# Designing an antibody Fv against a DUF397 protein

The target is a DUF397 domain-containing protein from Endozoicomonas.

Target sequence: MNSYFEKDSHFKKSLACPPCFNVRCVTVAISPNQEVAMRNSSDPQKTTLVFNRDEWDAFIKGVKGGDFDIR

Starting Fv, numbered sequentially along each chain: VH: QVQLQQPGAELVKPGASVKLSCKASGYISIHDLINWVKQRPGQGLEWIGNVFPAIDLINYNEKFKNKATLTVDTSSSTAYMQLSSLTSDDSAFYYCVRITQELREYWGQGTLVTVSA VL: EIVMTQAAPSVPVTPGESVSISCRSSKSLLDDNGINSLNWFLQRPGQSPQLLIYRASNRFSGVPDRFSGSGSETAFTLRTSRVEAEDVGVYYCMQELFSDRTFGSGTKLELK

Folding the sequences together gives this model.
């Protein structure tokens, strides 16, 4: 795994996620070589999913288009 | 150094309503979480609810959902809690609590509400 | 509805002693990720509460290392290993796993 993703301080949450110690937030790190990683902020195992730029760009376009909205 | 300013006391009559204010010395960001906590004199703490303005999220303790109404006016950096249909059971200190995105936790000094017949 | 119980309403202590304060939950506070959503607060006389411990065992920024938290699921303990005069006050546990945040009844730490 890209060593950039071994540093917890590289993972950031959206400001739309409420600030509390027990909120589960999606956190994202974007490496200098354009890889992207996702975590659940409350996961003590720090399970990390890694995506390339093309995968991430498509995901973001889908999110902005409402593809993953919960009804 | 006071980060949240609340009025010291409110004297109100049974059956009336009161609107409690909590003013930040800086700005209340839409990304701050504002909680309210009740404490009867000499007693423990009860969580009332919170507001997270960024996504219009308001949560209430079930015990208070018909008693309290929570709002935030970000333009004035003031959080509000309205308490309705006041009874002697509502006589208590009421704290506002601001939690920032940096997980800084600030408590107001509390407003003592006294409901007097 | 979740009930948080602190069985001891007060604990007398001599400075320098170790003391433990217990908290029980009517439901498990362990989430799907193995995190216990249990916090500890101290309210010193005449002051607002302050956070000491979050997620059962993590010290909040600026909290002395003589404070520690332990426990899991339904039973939790706050310990201070060398009590100082400034540690006097009421200690509350609080759960935040469920949508309602719920405080315990409080345990007052008093100097003998």
């Amino acid at each position: 795994m890209n060593s950039y993703f071994e540093k917890d301080s590289h993972f950031k949450k959206s400001l739309a996620c409420p600030p509390c110690f027990n909120v589960r937030c999606v956190t994202v790190a974007i490496s200098p070589n354009q890889e992207v990683a996702m975590r659940n902020s409350s996961d003590p195992q720090k399970t990390t999913l890694v995506f390339n730029r093309d995968e991430w760009d498509a995901f973001i376009k889908g999110v902005k288009g409402g593809d993953f909205d919960i009804r | 150094q006071v980060q949240l300013q609340q009025p010291g006391a409110e004297l109100v009559k049974p059956g009336a309503s009161v609107k409690l204010s909590c003013k930040a010395s800086g700005y209340i960001s839409i990304h701050d979480l504002i909680n309210w906590v009740k404490q009867r004199p000499g007693q423990g703490l009860e969580w009332i609810g919170n507001v997270f303005p960024a996504i219009d999220l308001i949560n209430y303790n079930e015990k208070f959902k018909n008693k309290a109404t929570l709002t935030v006016d970000t333009s004035s950096s003031t959080a509000y809690m309205q308490l309705s249909s006041l009874t002697s059971d509502d006589s208590a200190f009421y704290y506002c609590v601001r939690i920032t995105q940096e997980l800084r936790e600030y408590w107001g000094q509390g407003t003592l509400v006294t409901v007097s017949a | 509805e979740i009930v948080m119980t602190q069985a001891a309403p007060s604990v007398p202590v001599t400075p320098g002693e170790s003391v433990s304060i217990s908290c029980r939950s009517s439901k498990s506070l362990l989430d799907d990720n193995g995190i216990n959503s249990l916090n500890w607060f101290l309210q010193r006389p005449g002051q607002s509460p302050q956070l000491l411990i979050y997620r059962a065992s993590n010290r909040f920024s600026g909290v002395p290392d003589r404070f520690s938290g332990s426990g899991s699921e339904t039973a939790f303990t706050l310990r201070t290993s060398r009590v100082e005069a400034e540690d006097v006050g009421v200690y509350y546990c609080m759960q935040e796993l469920f949508s309602d945040r719920t405080f315990g009844s409080g345990t007052k730490l008093e100097l003998k």

Every structure and outcome we discuss is a model's prediction, plausible but untested by experiment.

## Trial 1: VL Asn33 to Gly and Tyr54 to Arg

We begin with VL Asn33, which rests against the target's Ser42, Asp43 and Pro44, and VL Tyr54, a framework residue touching target Phe21. They become Gly and Arg.

The predicted effect is neutral, so the starting design remains the current lead. Gly33 only grazes target Ser42, Arg54 only grazes target Cys20, and neighboring residues lose some packing. The contacts don't explain why this costs so little.

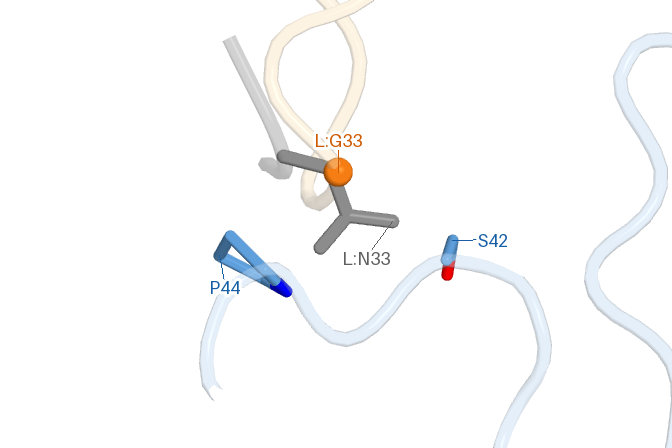
VL Asn33 (gray) to Gly (orange) near target Ser42 and Pro44 (blue), with the old binder overlaid on the new pose. Only one of the repeated predictions is pictured each time, with dashes for its possible hydrogen bonds; some don't hold up in repeat predictions, and the text doesn't count them.

## Trial 2: VL Asp32 to His and Ser37 to Trp

In CDR-L1, VL Asp32 forms a salt bridge with target Arg24, and VL Ser37 hydrogen-bonds to target Asn22. They change to His and Trp.

The variant performs about equally in silico and is set aside. His32 bonds to the backbone of target Ser41 and Ser42, and Trp37 meets target Phe21, perhaps offsetting the interactions given up.

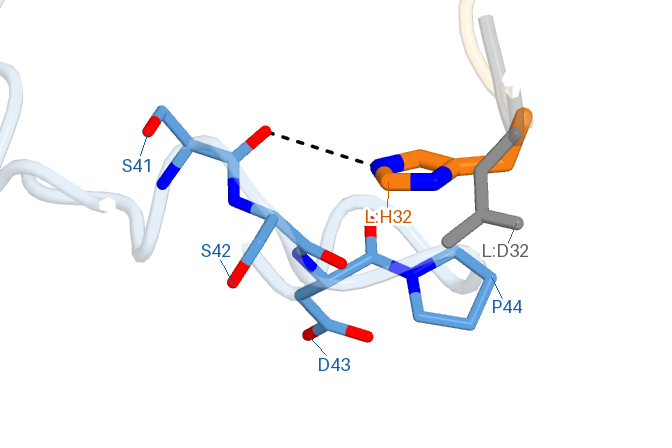
VL Asp32 to His beside target Ser41 through Pro44, with the old binder overlaid on the new pose.

## Trial 3: VH Phe52 to Tyr and VL Ser37 to His

VH Phe52, in CDR-H2, lies along the target loop from Ala16 to Pro19. It becomes Tyr, while VL Ser37, the partner of target Asn22, becomes His.

The modelled interface holds about level, and we keep neither change. His37 preserves the Asn22 bond, and Tyr52 adds one to the target's Leu15 backbone. However, VH Gln101 loses its backbone bonds and VL Asp32 its salt bridge, suggesting an even trade.

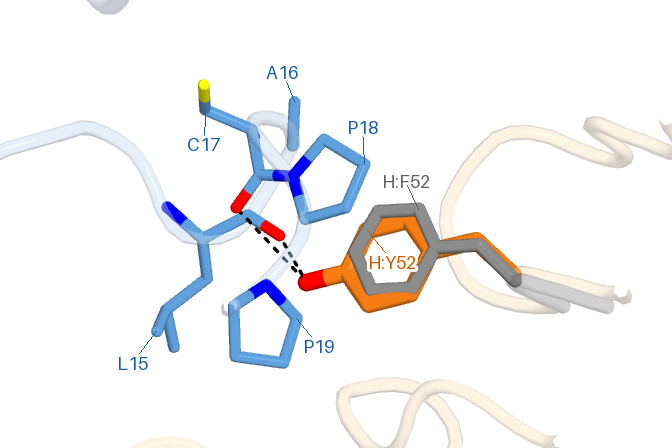
VH Phe52 to Tyr beside target Leu15 through Pro19.

## Trial 4: VH Thr100 to Val, VH Gln101 to Asn and VL Phe60 to Ala

Now to CDR-H3. VH Gln101 hydrogen-bonds to target Lys13 and the backbone of Leu15 and Cys17, while leaning on Leu15 and Pro19. It shortens to Asn. VH Thr100, which skims target Pro19, becomes Val, and VL Phe60, against target Phe21, becomes Ala.

This variant is expected to be a much weaker binder, and the model cannot place it reliably. Asn may be too short to reach Gln's partners, though any of the changes could be responsible.

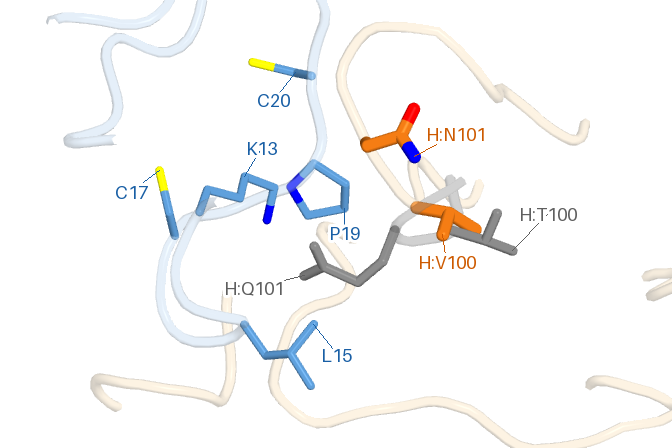
VH Gln101 to Asn and Thr100 to Val, overlaid on the earlier pose near target Lys13, Leu15, Cys17 and Pro19.

## Trial 5: VH Leu33 to Val and Phe52 to Leu

VH Leu33 and Phe52 both press on target Pro19. What happens when they shrink to Val and Leu?

The predicted effect is strongly negative, and no trustworthy pose emerges. Prolines often sit well against aromatic rings, so losing Phe may matter, but we cannot separate that from shortening Leu33.

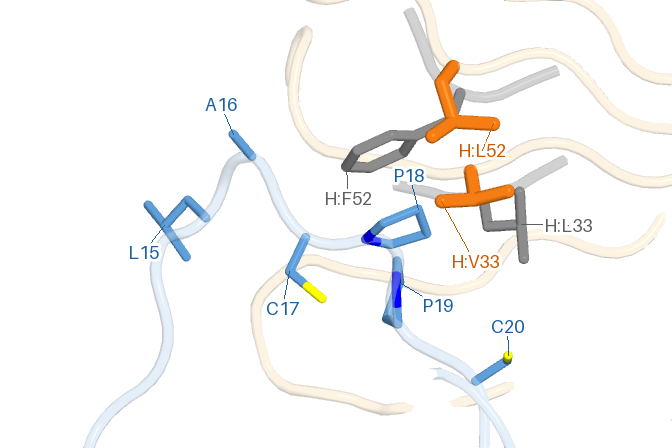
VH Phe52 to Leu and Leu33 to Val, overlaid on the earlier pose near target Leu15 through Cys20.

## Trial 6: VH His31 to Tyr, VH Ile99 to Phe and VL Asn58 to Asp

VH His31, in CDR-H1, touches target Leu15 and bonds to its backbone. VH Ile99, in CDR-H3, touches target Pro19, while VL Asn58 has no lasting target contact. They become Tyr, Phe and Asp.

The combination outperforms the start in silico and becomes the current lead. Tyr31 stays against Leu15 without the hydrogen bond, Phe99 spans target Pro19, Cys20 and Phe21, and Asp58 remains unengaged. Broader hydrophobic coverage is a plausible reason, although no change is isolated here.

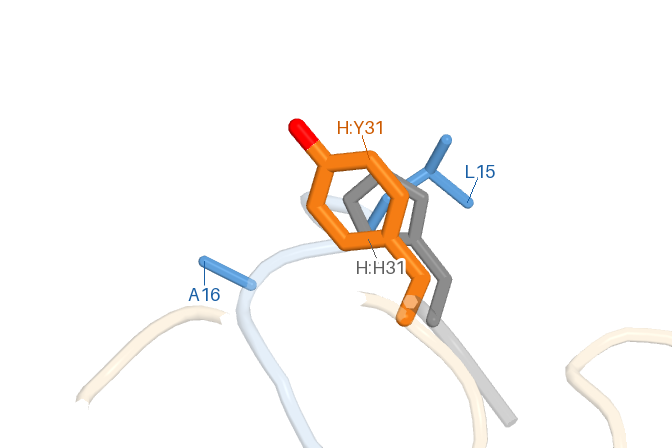
VH His31 to Tyr beside target Leu15 and Ala16.

## Trial 7: VH Gln101 to Val, VL Arg55 to Ile and VL Phe60 to Trp

The hydrogen-bonding VH Gln101 becomes Val. In CDR-L2, VL Arg55, which bonds to the target's Phe21 backbone and touches Phe21 and Asn22, becomes Ile. VL Phe60, also against Phe21, becomes Trp.

The modelled interface deteriorates. Val101 retains only its Leu15 contact, while Ile55 and Trp60 simply rest on Phe21. These nonpolar replacements for Gln and Arg cannot supply the old hydrogen bonds, which probably contributes.

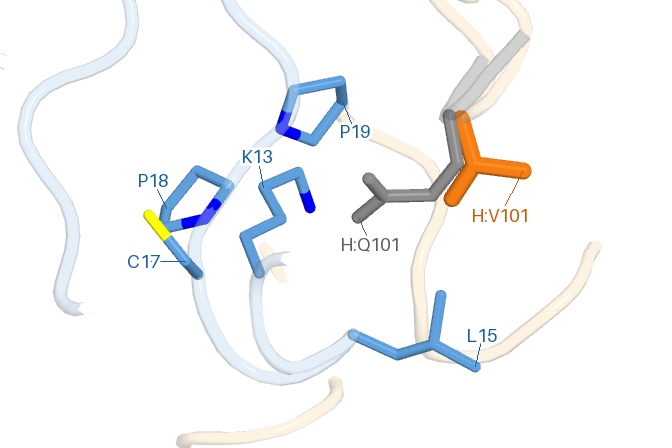
VH Gln101 to Val near target Lys13, Leu15, Cys17 and Pro19.

## Trial 8: VH Tyr31 to Leu

Next, VH Tyr31, lying against target Leu15, changes alone to Leu.

This is computed to be unfavorable, so Tyr stays. Leu31 still reaches Leu15. Elsewhere, VL Phe60 leaves target Phe21 and VL Asp31 gains a bond to target Asn22. A broad ring may cover Leu15 better, though the contacts offer no clear explanation.

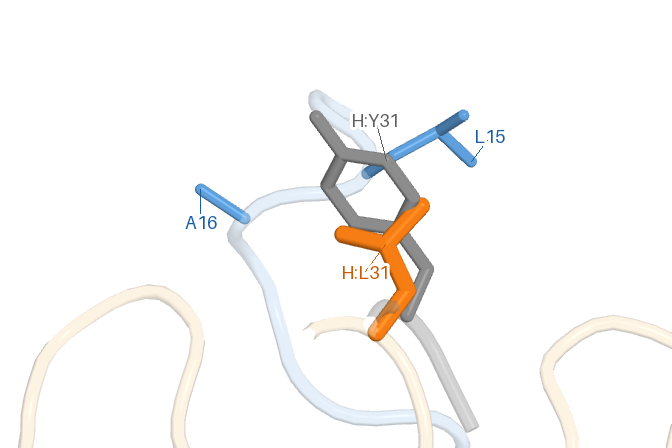
VH Tyr31 to Leu beside target Leu15 and Ala16.

## Trial 9: VH Phe52 to Trp and VL Asn33 to Lys

VH Phe52, along target Ala16 to Pro19, grows to Trp. VL Asn33, touching target Ser42, becomes Lys.

The pair underperforms badly in silico, leaving the binding pose uncertain. Trp may be too bulky for this stretch of loop, but Lys could also be at fault.

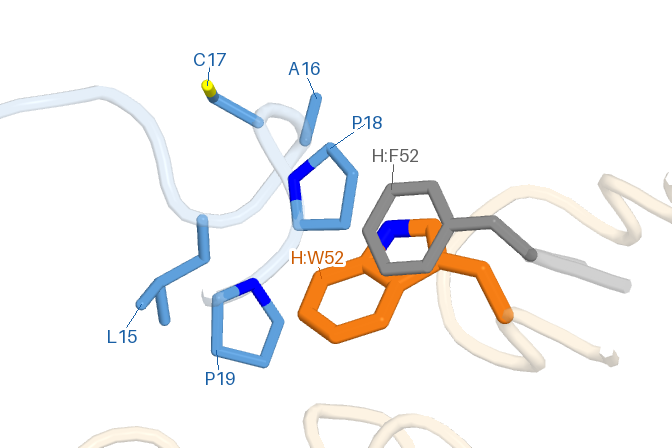
VH Phe52 to Trp with target Leu15 through Pro19.

## Trial 10: VH Gln101 to Glu

VH Gln101, bonded to target Lys13 and the loop backbone, becomes Glu, similar in shape but negatively charged.

The result is expected to be a weaker binder. Glu forms a salt bridge with Lys13, yet loses the backbone bonds and the Pro19 contact. Gln can both donate and accept hydrogen bonds, whereas charged Glu only accepts, and the charge pair apparently does not compensate.

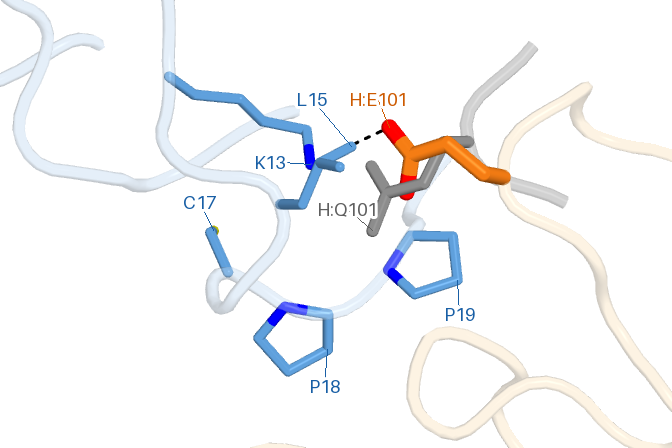
VH Gln101 to Glu near target Lys13, Leu15, Cys17 and Pro19.

## Trial 11: VL Phe98 to Leu

VL Phe98, in CDR-L3, makes no consistent contact with the target. It becomes Leu.

The predicted effect is positive, and the current lead takes on this change. Leu98 does not engage the target either, but VL Asp31 gains a hydrogen bond to target Asn22. The benefit may be indirect, through the way neighboring loops settle.

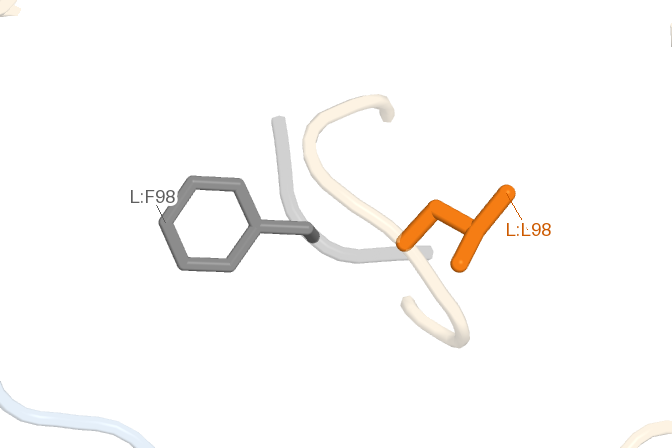
VL Phe98 to Leu, with no target residue near enough to draw.

## Trial 12: VH Phe99 to Leu and VL Phe60 to Ile

VH Phe99, covering target Pro19, Cys20 and Phe21, becomes Leu. VL Phe60, which lacks a stable target contact in the current lead, becomes Ile.

Together they are computed to be unfavorable. Ile60 reaches Phe21, but Leu99 misses Cys20, which VH Leu103 picks up. VL Asp31 and Asn33 also lose their hydrogen bonds to the target. The smaller side chain at 99 may fit the loop less well.

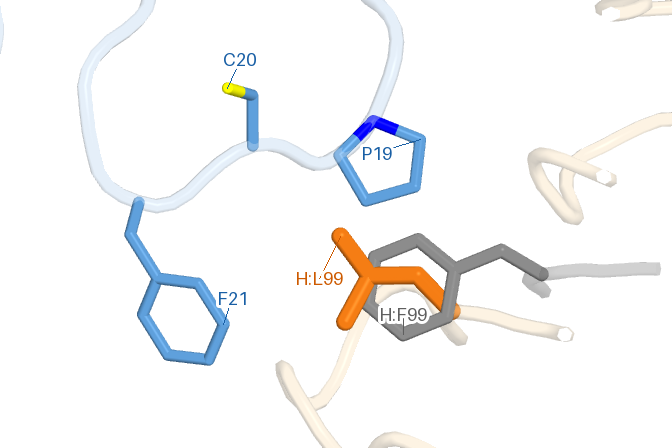
VH Phe99 to Leu beside target Pro19, Cys20 and Phe21.

## Trial 13: VH Ile28 to Leu, Tyr31 to His and Phe99 to Leu

VH Ile28, without a regular target partner, becomes Leu. VH Tyr31, now against target Leu15 and Ala16, returns to His, and VH Phe99, across Pro19 to Phe21, becomes Leu.

This design underperforms the current lead in silico. His31 loses Ala16, and Leu99 again loses Cys20. That fits a preference for large aromatic rings at both positions, though only position 31 has been tested alone.

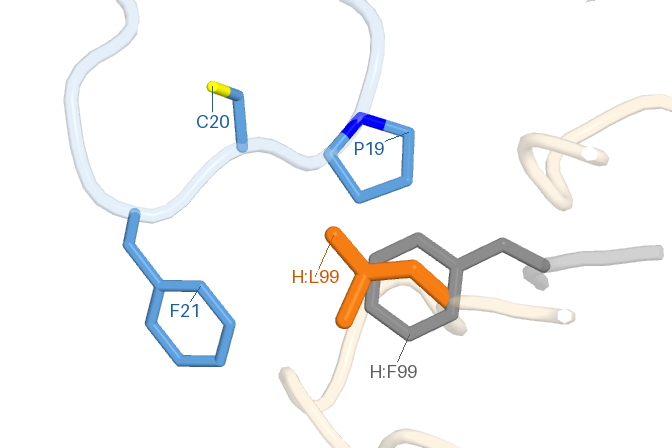
VH Phe99 to Leu with target Pro19 through Phe21.

## Trial 14: VH Ile30 to Lys and Glu105 to Met

Neither VH Ile30, in CDR-H1, nor VH Glu105, in CDR-H3, stays in touch with the target. They become Lys and Met.

The modelled interface improves, and both changes join the current lead. Neither new residue engages the target, and VL Ile35 slips away from target Asn22, so the contacts leave this gain unexplained.

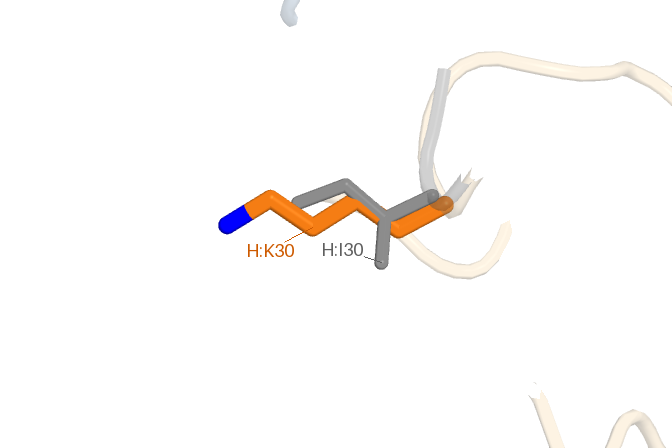
VH Ile30 to Lys, with no target residue near enough to draw.

## Trial 15: VH Gln101 to Val

VH Gln101 still bonds to target Lys13, Leu15 and Cys17 and touches Pro19. This time it changes to Val on its own.

The predicted effect is strongly negative, so Gln stays. Val touches only Leu15, probably because it is too short and nonpolar to hold the rest of the loop.

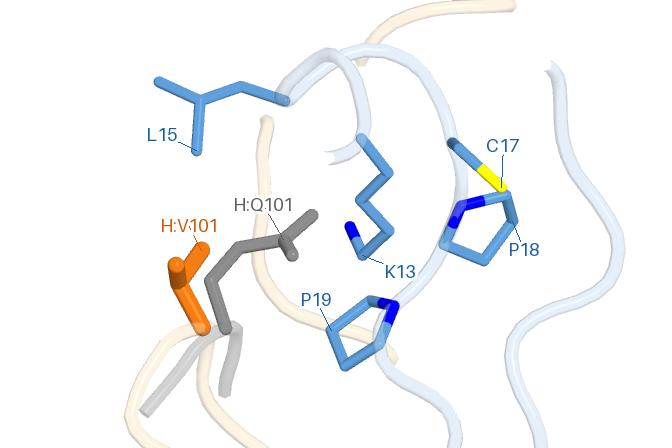
VH Gln101 to Val with target Lys13, Leu15 and Cys17 through Pro19.

## The changes carried forward and what the predictions favor

The best design comes from trial 14. It carries VH Ile30 to Lys, His31 to Tyr, Ile99 to Phe and Glu105 to Met, plus VL Asn58 to Asp and Phe98 to Leu. It is expected to be a much stronger binder than the start, with moderate confidence in the modelled interface.

Final sequence: VH: QVQLQQPGAELVKPGASVKLSCKASGYISKYDLINWVKQRPGQGLEWIGNVFPAIDLINYNEKFKNKATLTVDTSSSTAYMQLSSLTSDDSAFYYCVRFTQELRMYWGQGTLVTVSA VL: EIVMTQAAPSVPVTPGESVSISCRSSKSLLDDNGINSLNWFLQRPGQSPQLLIYRASDRFSGVPDRFSGSGSETAFTLRTSRVEAEDVGVYYCMQELLSDRTFGSGTKLELK

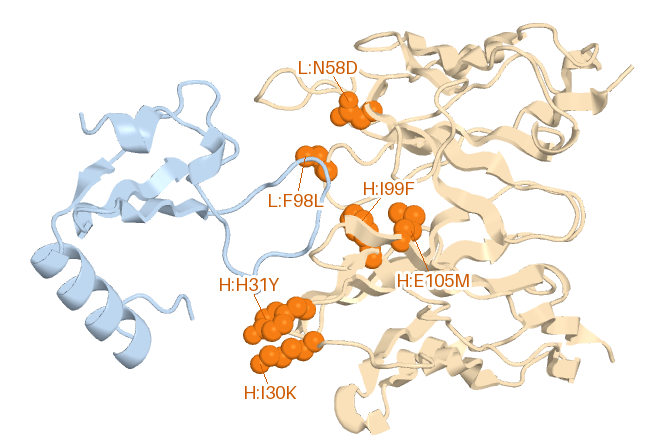
The final complex, with the target pale blue, the binder pale orange and side chains that differ from the start as orange spheres.

So what does this target want? The predictions favor aromatic side chains along its loop from Leu15 to Phe21: Tyr at VH 31 and Phe at VH 52 and 99, supported by VH Leu33. They also favor Gln at VH 101, whose long, neutral amide reaches both target Lys13 and the loop backbone.

Target Phe21 is surrounded by VH Leu103 and VL Leu51, Tyr54, Arg55 and Phe60, while the small polar VL Asp31 and Ser37 bond to target Asn22. This side seems more tolerant, since variants altering VL 37 or 54 come out about level. Positions without direct contact are also worth exploring.

The predictions argue against Val or Glu at VH 101 and Leu at VH 31. Less certainly, because those changes come in combinations, they also discourage Leu or Trp at VH 52 and Leu at VH 99.